# Reading a helix face: an antibody against a YCII-related domain

A positively charged arginine stands on a helix of this target, with greasy and acidic residues close by. What would you place opposite it, and what around it? The target is a YCII-related domain-containing protein from unclassified Elusimicrobiota, and the binder is an antibody Fv. Structures and binding effects alike are computed, the effects from a model's judgement of the interface, and nothing here is measured.

Target sequence: MVYVITMKMKEGKTFEPGVIQRHVEHLRSLDDNGRLVVCGPFKDGKGGMVVLRAQSQEEAEGMAKQDPFVAEGFEDYEVRELVAANRNNNYLLDSKQA

Starting design, VH and VL: VH: QVQLQQPGAELVKPGASVKLSCKASGYDFTKDEMNWVKQRPGQGLEWIGNIYPKKGTAHYNEKFKNKATLTVDTSSSTAYMQLSSLTSDDSAVYYCANIKDSSAYWGQGTLVTVSA VL: DIVMTQAAPSVPVTPGESVSISCRSSKSLLNLYGYTFLYWFLQRPGQSPQLLIYRVSNRASGVPDRFSGSGSGTAFTLRISRVEAEDVGVYYCLQDNELPITFGAGTKLELK

Folding the sequences together gives this model.
Amino acid sequence: MVYVITMKMKEGKTFEPGVIQRHVEHLRSLDDNGRLVVCGPFKDGKGGMVVLRAQSQEEAEGMAKQDPFVAEGFEDYEVRELVAANRNNNYLLDSKQA
Amino acid sequence: QVQLQQPGAELVKPGASVKLSCKASGYDFTKDEMNWVKQRPGQGLEWIGNIYPKKGTAHYNEKFKNKATLTVDTSSSTAYMQLSSLTSDDSAVYYCANIKDSSAYWGQGTLVTVSA
Amino acid sequence: DIVMTQAAPSVPVTPGESVSISCRSSKSLLNLYGYTFLYWFLQRPGQSPQLLIYRVSNRASGVPDRFSGSGSGTAFTLRISRVEAEDVGVYYCLQDNELPITFGAGTKLELK
Repeated sequence: MVYVITMKMKEGKTFEPGVIQRHVEHLRSLDDNGRLVVCGPFKDGKGGMVVLRAQSQEEAEGMAKQDPFVAEGFEDYEVRELVAANRNNNYLLDSKQA
Repeated sequence: QVQLQQPGAELVKPGASVKLSCKASGYDFTKDEMNWVKQRPGQGLEWIGNIYPKKGTAHYNEKFKNKATLTVDTSSSTAYMQLSSLTSDDSAVYYCANIKDSSAYWGQGTLVTVSA
Repeated sequence: DIVMTQAAPSVPVTPGESVSISCRSSKSLLNLYGYTFLYWFLQRPGQSPQLLIYRVSNRASGVPDRFSGSGSGTAFTLRISRVEAEDVGVYYCLQDNELPITFGAGTKLELK
């Protein structure tokens, strides 16, 4: 299943260089394990997104909490399951195929 | 008040090892990387590596990956750097440093002298 | 590795003069995380380095306003107005945008 994690900087916080490096290491680990779909900060500078493969909402929440940006108190997060729309399900017109 | 306490000097023989200490106080030792920096006489500063005490995760400058080993003892808020197979090129002042976004704290440095 | 270059190894100065010290990086320190961790440190004779400037242009606590930093991308400048005798020492730029952390070779500020 695919989960979208959005992250938003907590009020009054700015990143330390160390936490950015640890966040990058966390992303590399997710990618090495086949869990990372896409990630990055939003171009407008207001937070970012990490799109993950996980087996449940609970697992995805756990992965989000382990992100240094979240775990070290820099960002709030929200996790939402994405129902994938693509050619294989005719962009969800083939309902009940999930 | 953040303080990083280092011994002032170490005299060692070529081929030996030395373990340098850096005792931190005045901040949460576990939440920030401890950096190690080399300065040979009359030369500039060279980053050796750092260690994140909460996880024990270390990163090394490639030049020092076979020379330096970084460890921590979180119960005593002390970082360590072991230098192995010492040669005269290792004679230098070695600093520990906590370098954050808006602040930086350096130890006074340990002068390591490698002589026969 | 990001190479930090300080082209001038020394700058002679008379107290009261203004000086600029340059630092260039081999790679842009402008990234999409929105931070440029470019620092300036002063090392006075016989002392540990002391932070002067963080994130290009912000003075560290207790640093006089005669010190200012500027620049972006690959080119950075430390300016010292009305130099005082206590300002002598070696000035280093440092980047912490990516590992390994790298320093410039230093620029020594000397009294004429």

The arginine is the target's R22. H: marks the binder's heavy chain and L: its light chain, each numbered sequentially. In the starting design, H:E33 forms a salt bridge with R22 and H:Y52 packs against it. H:H59 hydrogen-bonds to E25, while H:K100 and H:D101 sit at E16. On the light chain, L:Y33 covers I20, H23 and F69, L:Y35 lies on T14 and F15, and L:F37 rests on P17 and I20. L:D96 and L:L99 touch P17 and Q21. This design is the first baseline.

## The light chain's first loop

Three aromatic residues of CDR-L1 line the target's greasy surface. What happens if all three become more polar at once, through Y33H, Y35N and F37H on the light chain? The design is expected to be a much weaker binder, and the baseline stays. The old side chains cover I20, H23, F69, T14, F15, P17 and I20 again from a second side. The model finds no reliable placement for the new ones, so their contacts can't be read. Lost greasy surface probably contributes, though the three mutations can't be separated.

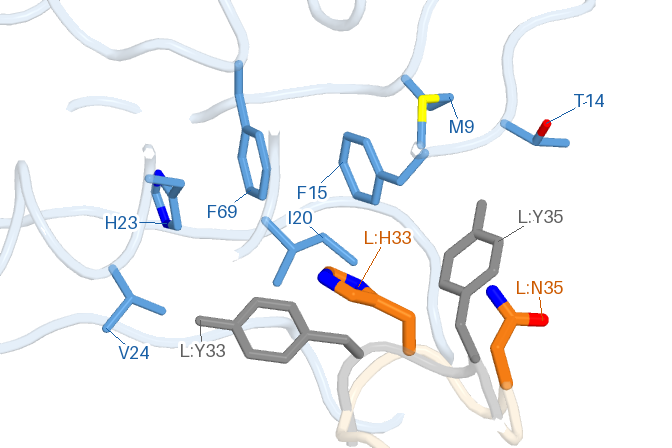
L:Y33H and L:Y35N laid onto the earlier design's pose, near the target's F15, I20, H23 and F69, with old side chains gray, new ones orange and target residues blue. Here and below, any dashes link polar atoms that lie close in one sampled model; a bond that most other predictions lack is treated as absent in the text.

Could a greasy but non-aromatic residue serve at L:37? The next design combines L:F37I with H:E33M and L:Y39H. The modelled interaction gets far weaker, so the baseline is kept. Before the change, L:F37 packs on P17 and I20, H:E33 pairs with R22, and L:Y39 only grazes P17. Afterwards the binder has no dependable pose. Methionine carries no charge to offer R22, which may be part of the problem, but the trio hides each mutation's share.

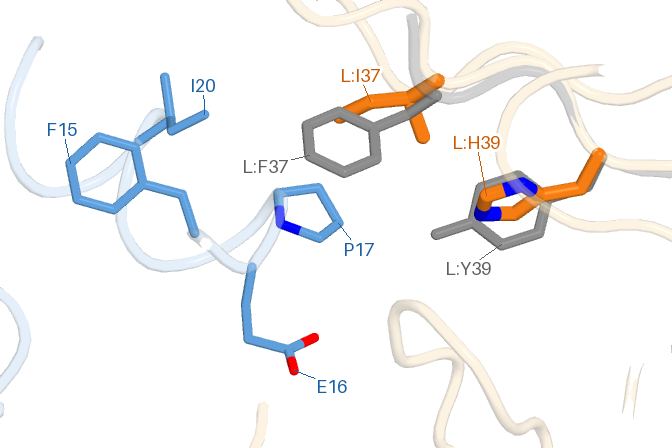
L:F37I and L:Y39H laid onto the earlier design's pose, beside the target's E16, P17 and I20.

At the rim of the same loop, L:L32 makes only slight contact with P41. Does it matter if L32P, alone, stiffens the chain there? It is computed to be strongly unfavorable, and the baseline doesn't move. So small a contact doesn't explain so large a drop. Proline restricts the backbone, so a disturbed loop is a reasonable guess, and the pose is too uncertain to check it.

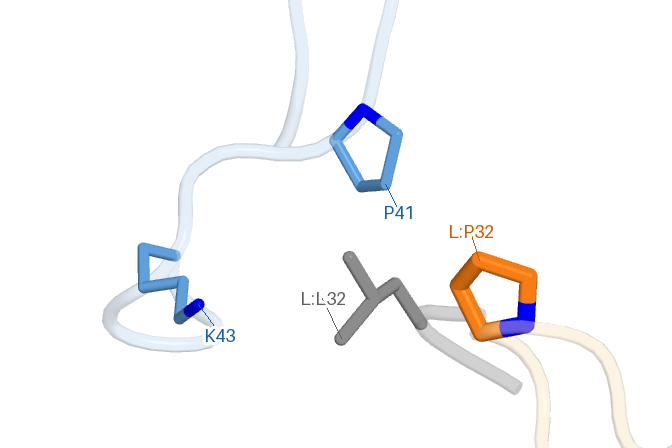
L:L32P near the target's P41 and K43.

## From R22 across to P17

Would larger aromatics help the heavy chain? This design carries H:Y52W and H:K100Y, along with L:L32D. Predicted binding is far weaker, and the baseline remains. H:Y52 had packed on R22 and H:K100 on E16, whereas the new residues have no trustworthy positions. Replacing lysine removes a positive charge beside the acidic E16, a plausible cost, but no single mutation can be blamed.

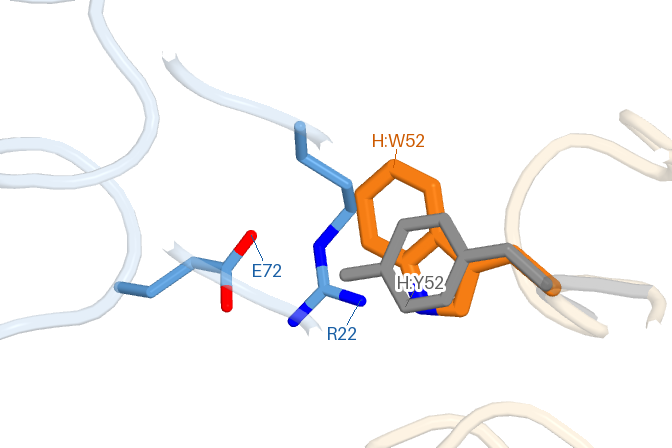
H:Y52W laid onto the earlier design's pose, near the target's R22 and E72.

What if L:D96, which packs on P17 from CDR-L3, simply loses its charge through D96N? The design is expected to be a stronger binder and becomes the new baseline. Asparagine is nearly the same size and still packs on P17, so the listed contacts don't account for the gain. One possibility is that a negative charge is unwelcome on a surface that also holds acids such as E16.

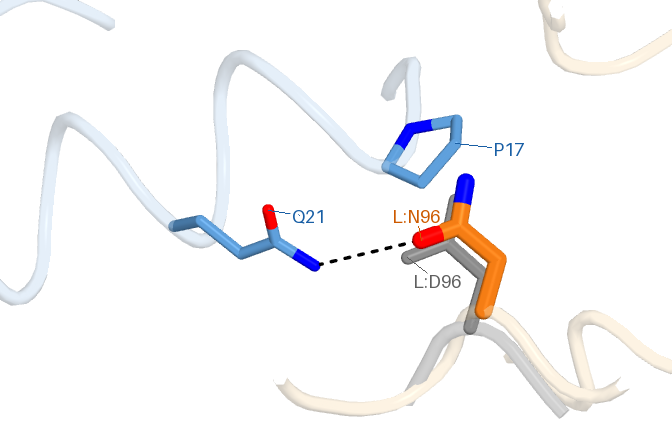
L:D96N beside the target's P17 and Q21.

How much rests on the side chain of L:Y33? Y33G removes it and changes nothing else. The modelled interaction gets much weaker, and the baseline holds. Tyrosine touches I20, H23 and F69; glycine keeps no steady contact with the target. Here the inference is fairly direct: the lost side chain leaves that greasy patch uncovered.

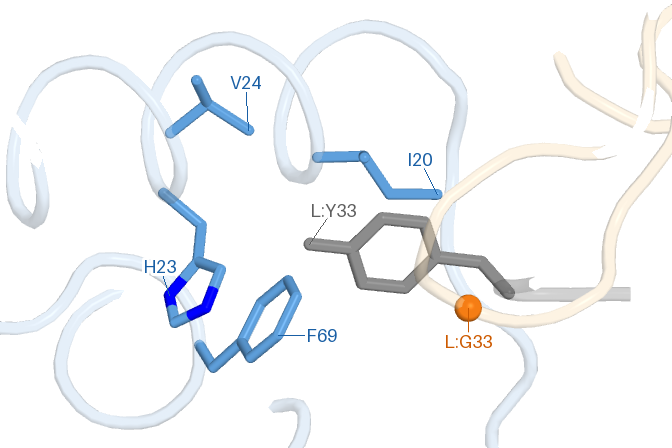
L:Y33G near the target's I20, H23, V24 and F69.

At L:37, might a long, flexible, greasy side chain do the job of phenylalanine? F37M, tried alone, is computed to be highly unfavorable, so phenylalanine stays in the baseline. It packs on P17 and I20, and methionine's own contacts are unknown because the predicted pose is unreliable. Since methionine is also greasy, the flat aromatic ring itself may matter here.

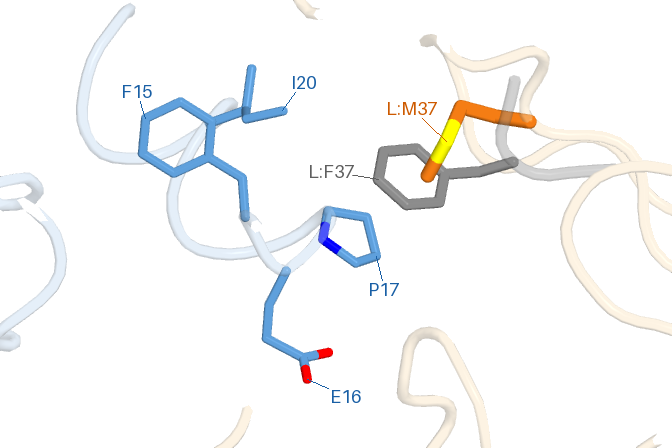
L:F37M laid onto the earlier design's pose, near the target's E16, P17 and I20.

## Charges at R22, E72 and E16

In the current baseline, H:Y52 packs on R22 and also hydrogen-bonds to E72. Could an arginine there pair with E72 instead, in a design that also has H:E33S and H:D101S? Predicted binding is weaker, and the baseline is unchanged. H:R52 does gain a salt bridge with E72, but it brings a like charge close to R22, while H:S33 gives up its salt bridge and scarcely meets that arginine. H:S101 keeps its backbone hydrogen bond to E16 and adds one from its side chain to the backbone of F15. Poorer charge balance around R22 is the likely reason, shared between positions 33 and 52.

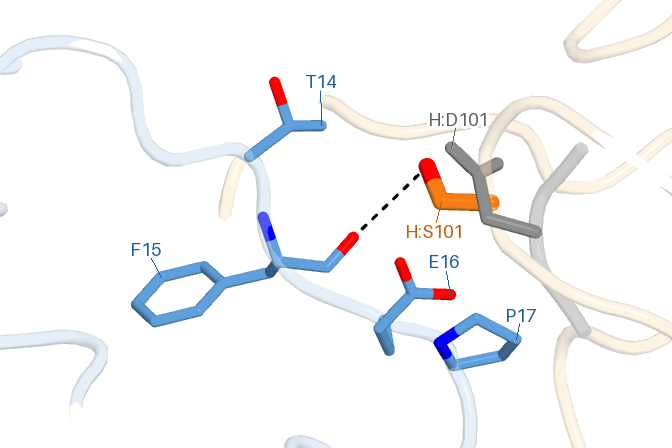
H:D101S near the target's T14, F15, E16 and P17.

Can a lysine stand in for L:Y33? It arrives with L:Y39S and L:L99V. The design comes out about level with the baseline in predicted binding, and it is not carried forward. L:K33 packs on F15 and F69 but no longer on I20 or H23. L:S39 has no steady contact, and L:V99 merely brushes Q21, where leucine had packed. Lysine's long chain may retain enough cover, though the other two mutations could mask a loss or a gain.

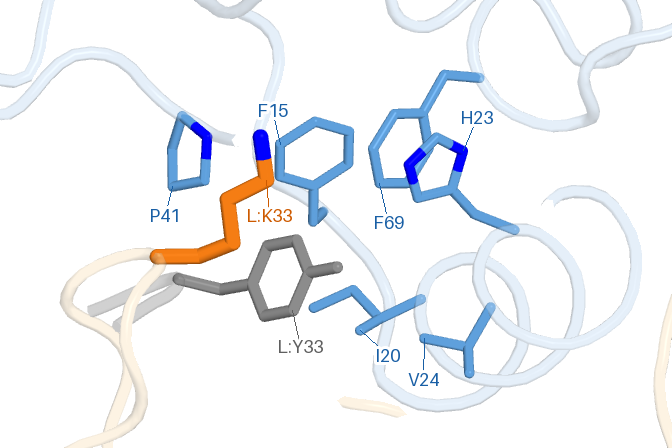
L:Y33K among the target's F15, I20, H23, P41 and F69.

What if L:37 gets a bigger aromatic instead? F37W comes with H:D101S and L:I101L. The modelled interaction gets stronger, and all three mutations enter the baseline. L:W37 still covers P17 and I20 and now reaches E16. H:S101 keeps the backbone hydrogen bond to E16, and L:101 has no steady contact before or after. Elsewhere, H:H59 now packs on E25, and L:Y33 trades H23 for F15. Tryptophan's larger surface is a natural explanation, but the trio doesn't prove it.

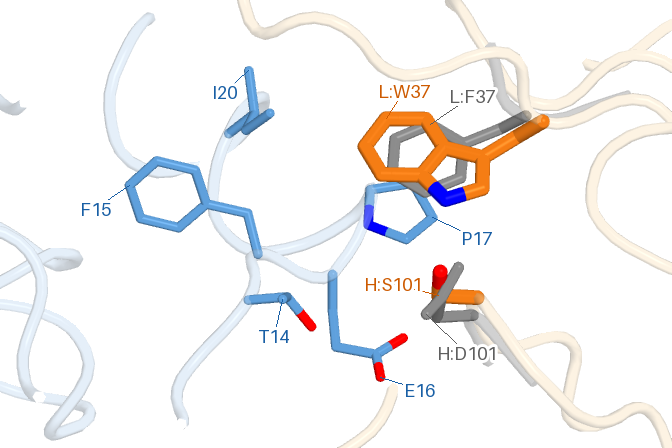
L:F37W and H:D101S around the target's F15, E16, P17 and I20.

## The acid facing R22

Is the length of the acid at H:33 important? E33D shortens it while keeping the charge. Predicted binding is essentially unchanged, so the baseline keeps glutamate. Both residues form the salt bridge with R22, which suggests that the charge counts for more than the exact length.

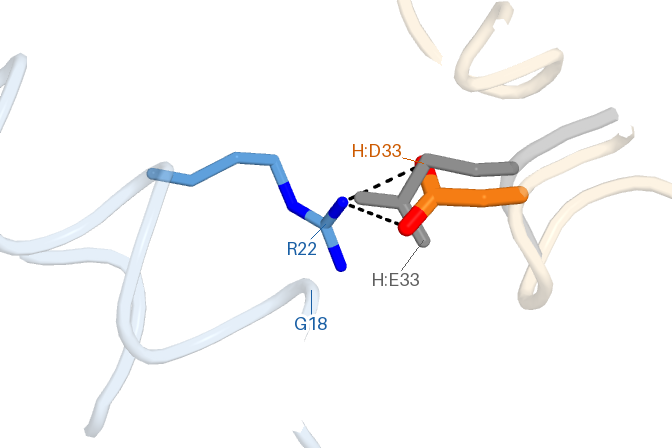
H:E33D near the target's G18 and R22.

Now the same H:E33D is joined by H:S102D and L:L32P. Does the company change the result? This design is expected to be a stronger binder, and it becomes the baseline. The salt bridge to R22 persists, H:D102 has no steady contact, L:P32 just grazes P41, and L:Y33 now packs on P41 as well. Because E33D alone made little difference, the gain probably involves the other two, together or singly. L:L32P looked very poor in the starting design, so its effect seems to depend on its surroundings.

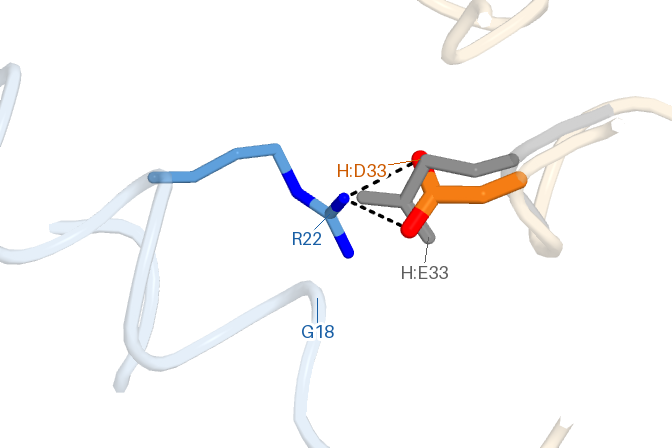
H:E33D, as carried in the triple mutant, near the target's G18 and R22.

How much does H:Y52 contribute? Y52S, alone, trims it to a small polar residue. It is computed to be unfavorable, and tyrosine stays in the baseline. Tyrosine packs on R22 and hydrogen-bonds to E72; serine hardly reaches R22 and loses the bond to E72. Serine is probably too small for the place.

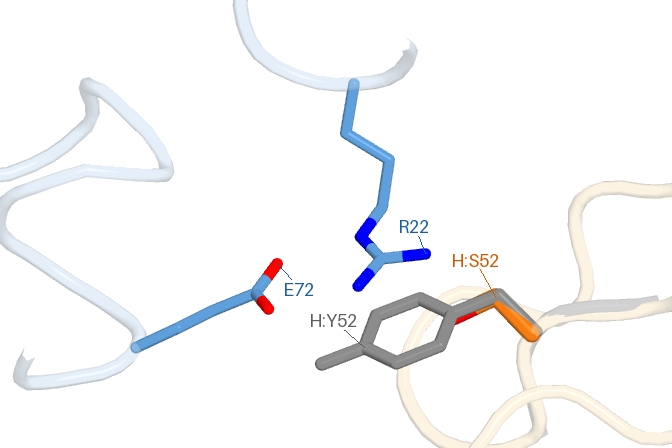
H:Y52S near the target's R22 and E72.

## The loop from T14 to F69

L:Y35 packs on T14 and F15, and its side chain hydrogen-bonds to the backbone of F15. Does Y35L, which can't make that bond, cost anything? Predicted binding stays about where it was, and the baseline keeps tyrosine. Leucine still packs on T14 but drops both contacts with F15. Its greasy bulk may compensate for them.

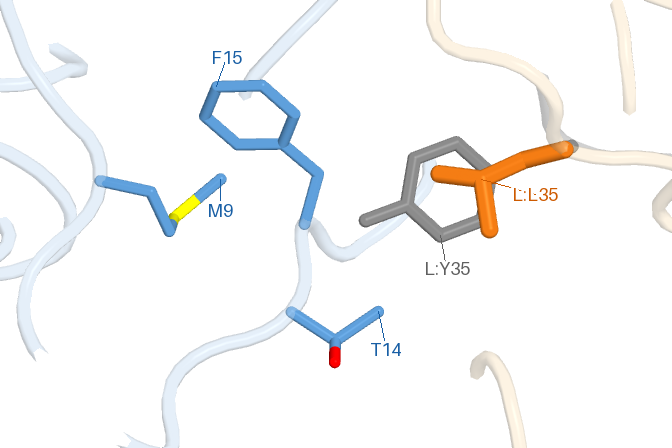
L:Y35L near the target's M9, T14 and F15.

What if both tyrosines become asparagine, as Y33N and Y35N, alongside L:P32V? The design is expected to be a weaker binder, and the baseline stands. L:V32 now packs on P41, yet L:N33 keeps only F15 out of F15, I20, P41 and F69, and L:N35 has no steady contact. Small polar side chains probably cover this greasy surface poorly, with the share of each unresolved.

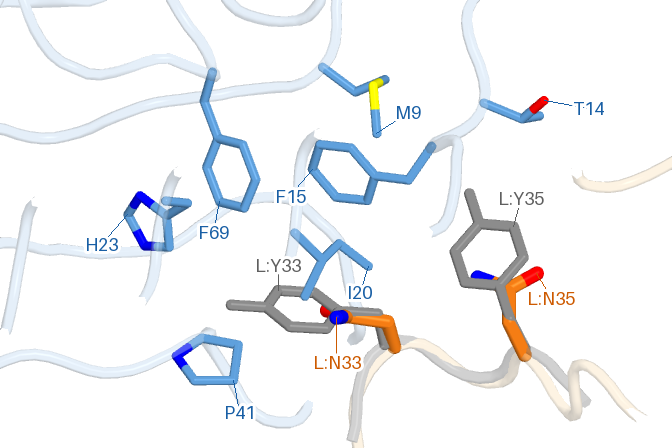
L:Y33N and L:Y35N near the target's T14, F15, I20, P41 and F69.

Finally, can histidine replace L:Y33 in this improved setting, together with H:H59N and H:S101L? The modelled interaction gets far weaker, and the baseline is retained. H:H59 had bonded to and packed on E25, H:S101 had held E16 through its backbone, and L:Y33 had covered four target residues. None of the replacements has a reliable pose, so the cause can't be assigned.

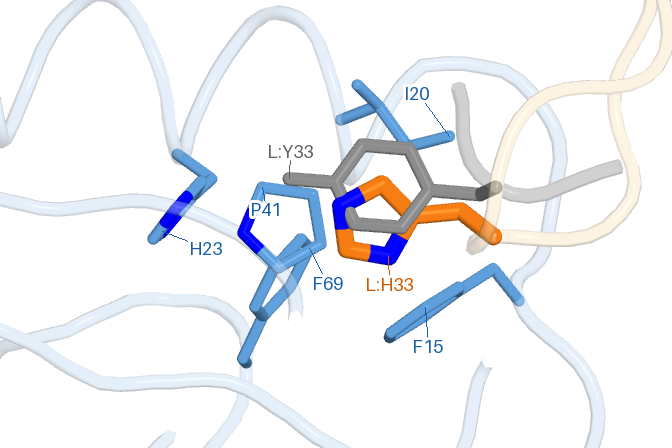
L:Y33H near the target's F15, I20, H23, P41 and F69.

The overall best is therefore the design with H:E33D, H:D101S, H:S102D, L:L32P, L:F37W, L:D96N and L:I101L. It is predicted to bind far more strongly than the start, though its modelled interface is only moderately certain.

Final design, VH and VL: VH: QVQLQQPGAELVKPGASVKLSCKASGYDFTKDDMNWVKQRPGQGLEWIGNIYPKKGTAHYNEKFKNKATLTVDTSSSTAYMQLSSLTSDDSAVYYCANIKSDSAYWGQGTLVTVSA VL: DIVMTQAAPSVPVTPGESVSISCRSSKSLLNPYGYTWLYWFLQRPGQSPQLLIYRVSNRASGVPDRFSGSGSGTAFTLRISRVEAEDVGVYYCLQNNELPLTFGAGTKLELK

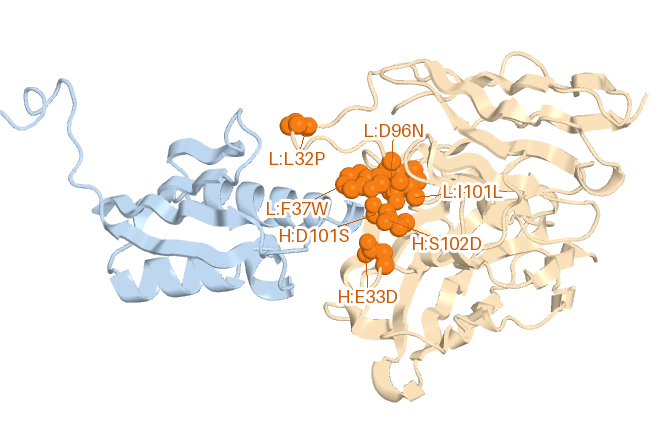
The whole final complex, with the target pale blue, the binder pale orange, and side chains that differ from the start as orange spheres.

## What this target wants from a binder

The predictions favor an acid at H:33 for R22, and aspartate and glutamate serve about equally. Beside it, H:52 is best left as tyrosine, which meets both R22 and E72: serine alone weakens the prediction, and designs with arginine or tryptophan also fare worse, though in company.

On the light chain, L:33 needs a side chain with reach over F15, I20 and F69. Glycine is clearly poor, and lysine is tolerated in one combination. L:37 favors a large, greasy aromatic against P17 and I20; methionine alone fails, and tryptophan appears only in a favorable trio. L:35 accepts tyrosine or leucine, while asparagine there has been seen only in weaker combinations. At L:96, neutral asparagine is favored over aspartate.

The things to avoid are bare or small polar residues over the greasy patch, and loss of the negative charge facing R22. L:L32P calls for caution, since its predicted effect changes with the design around it. H:H59 and H:K100 touch the acids E25 and E16, but they were changed only in company, so their importance remains open.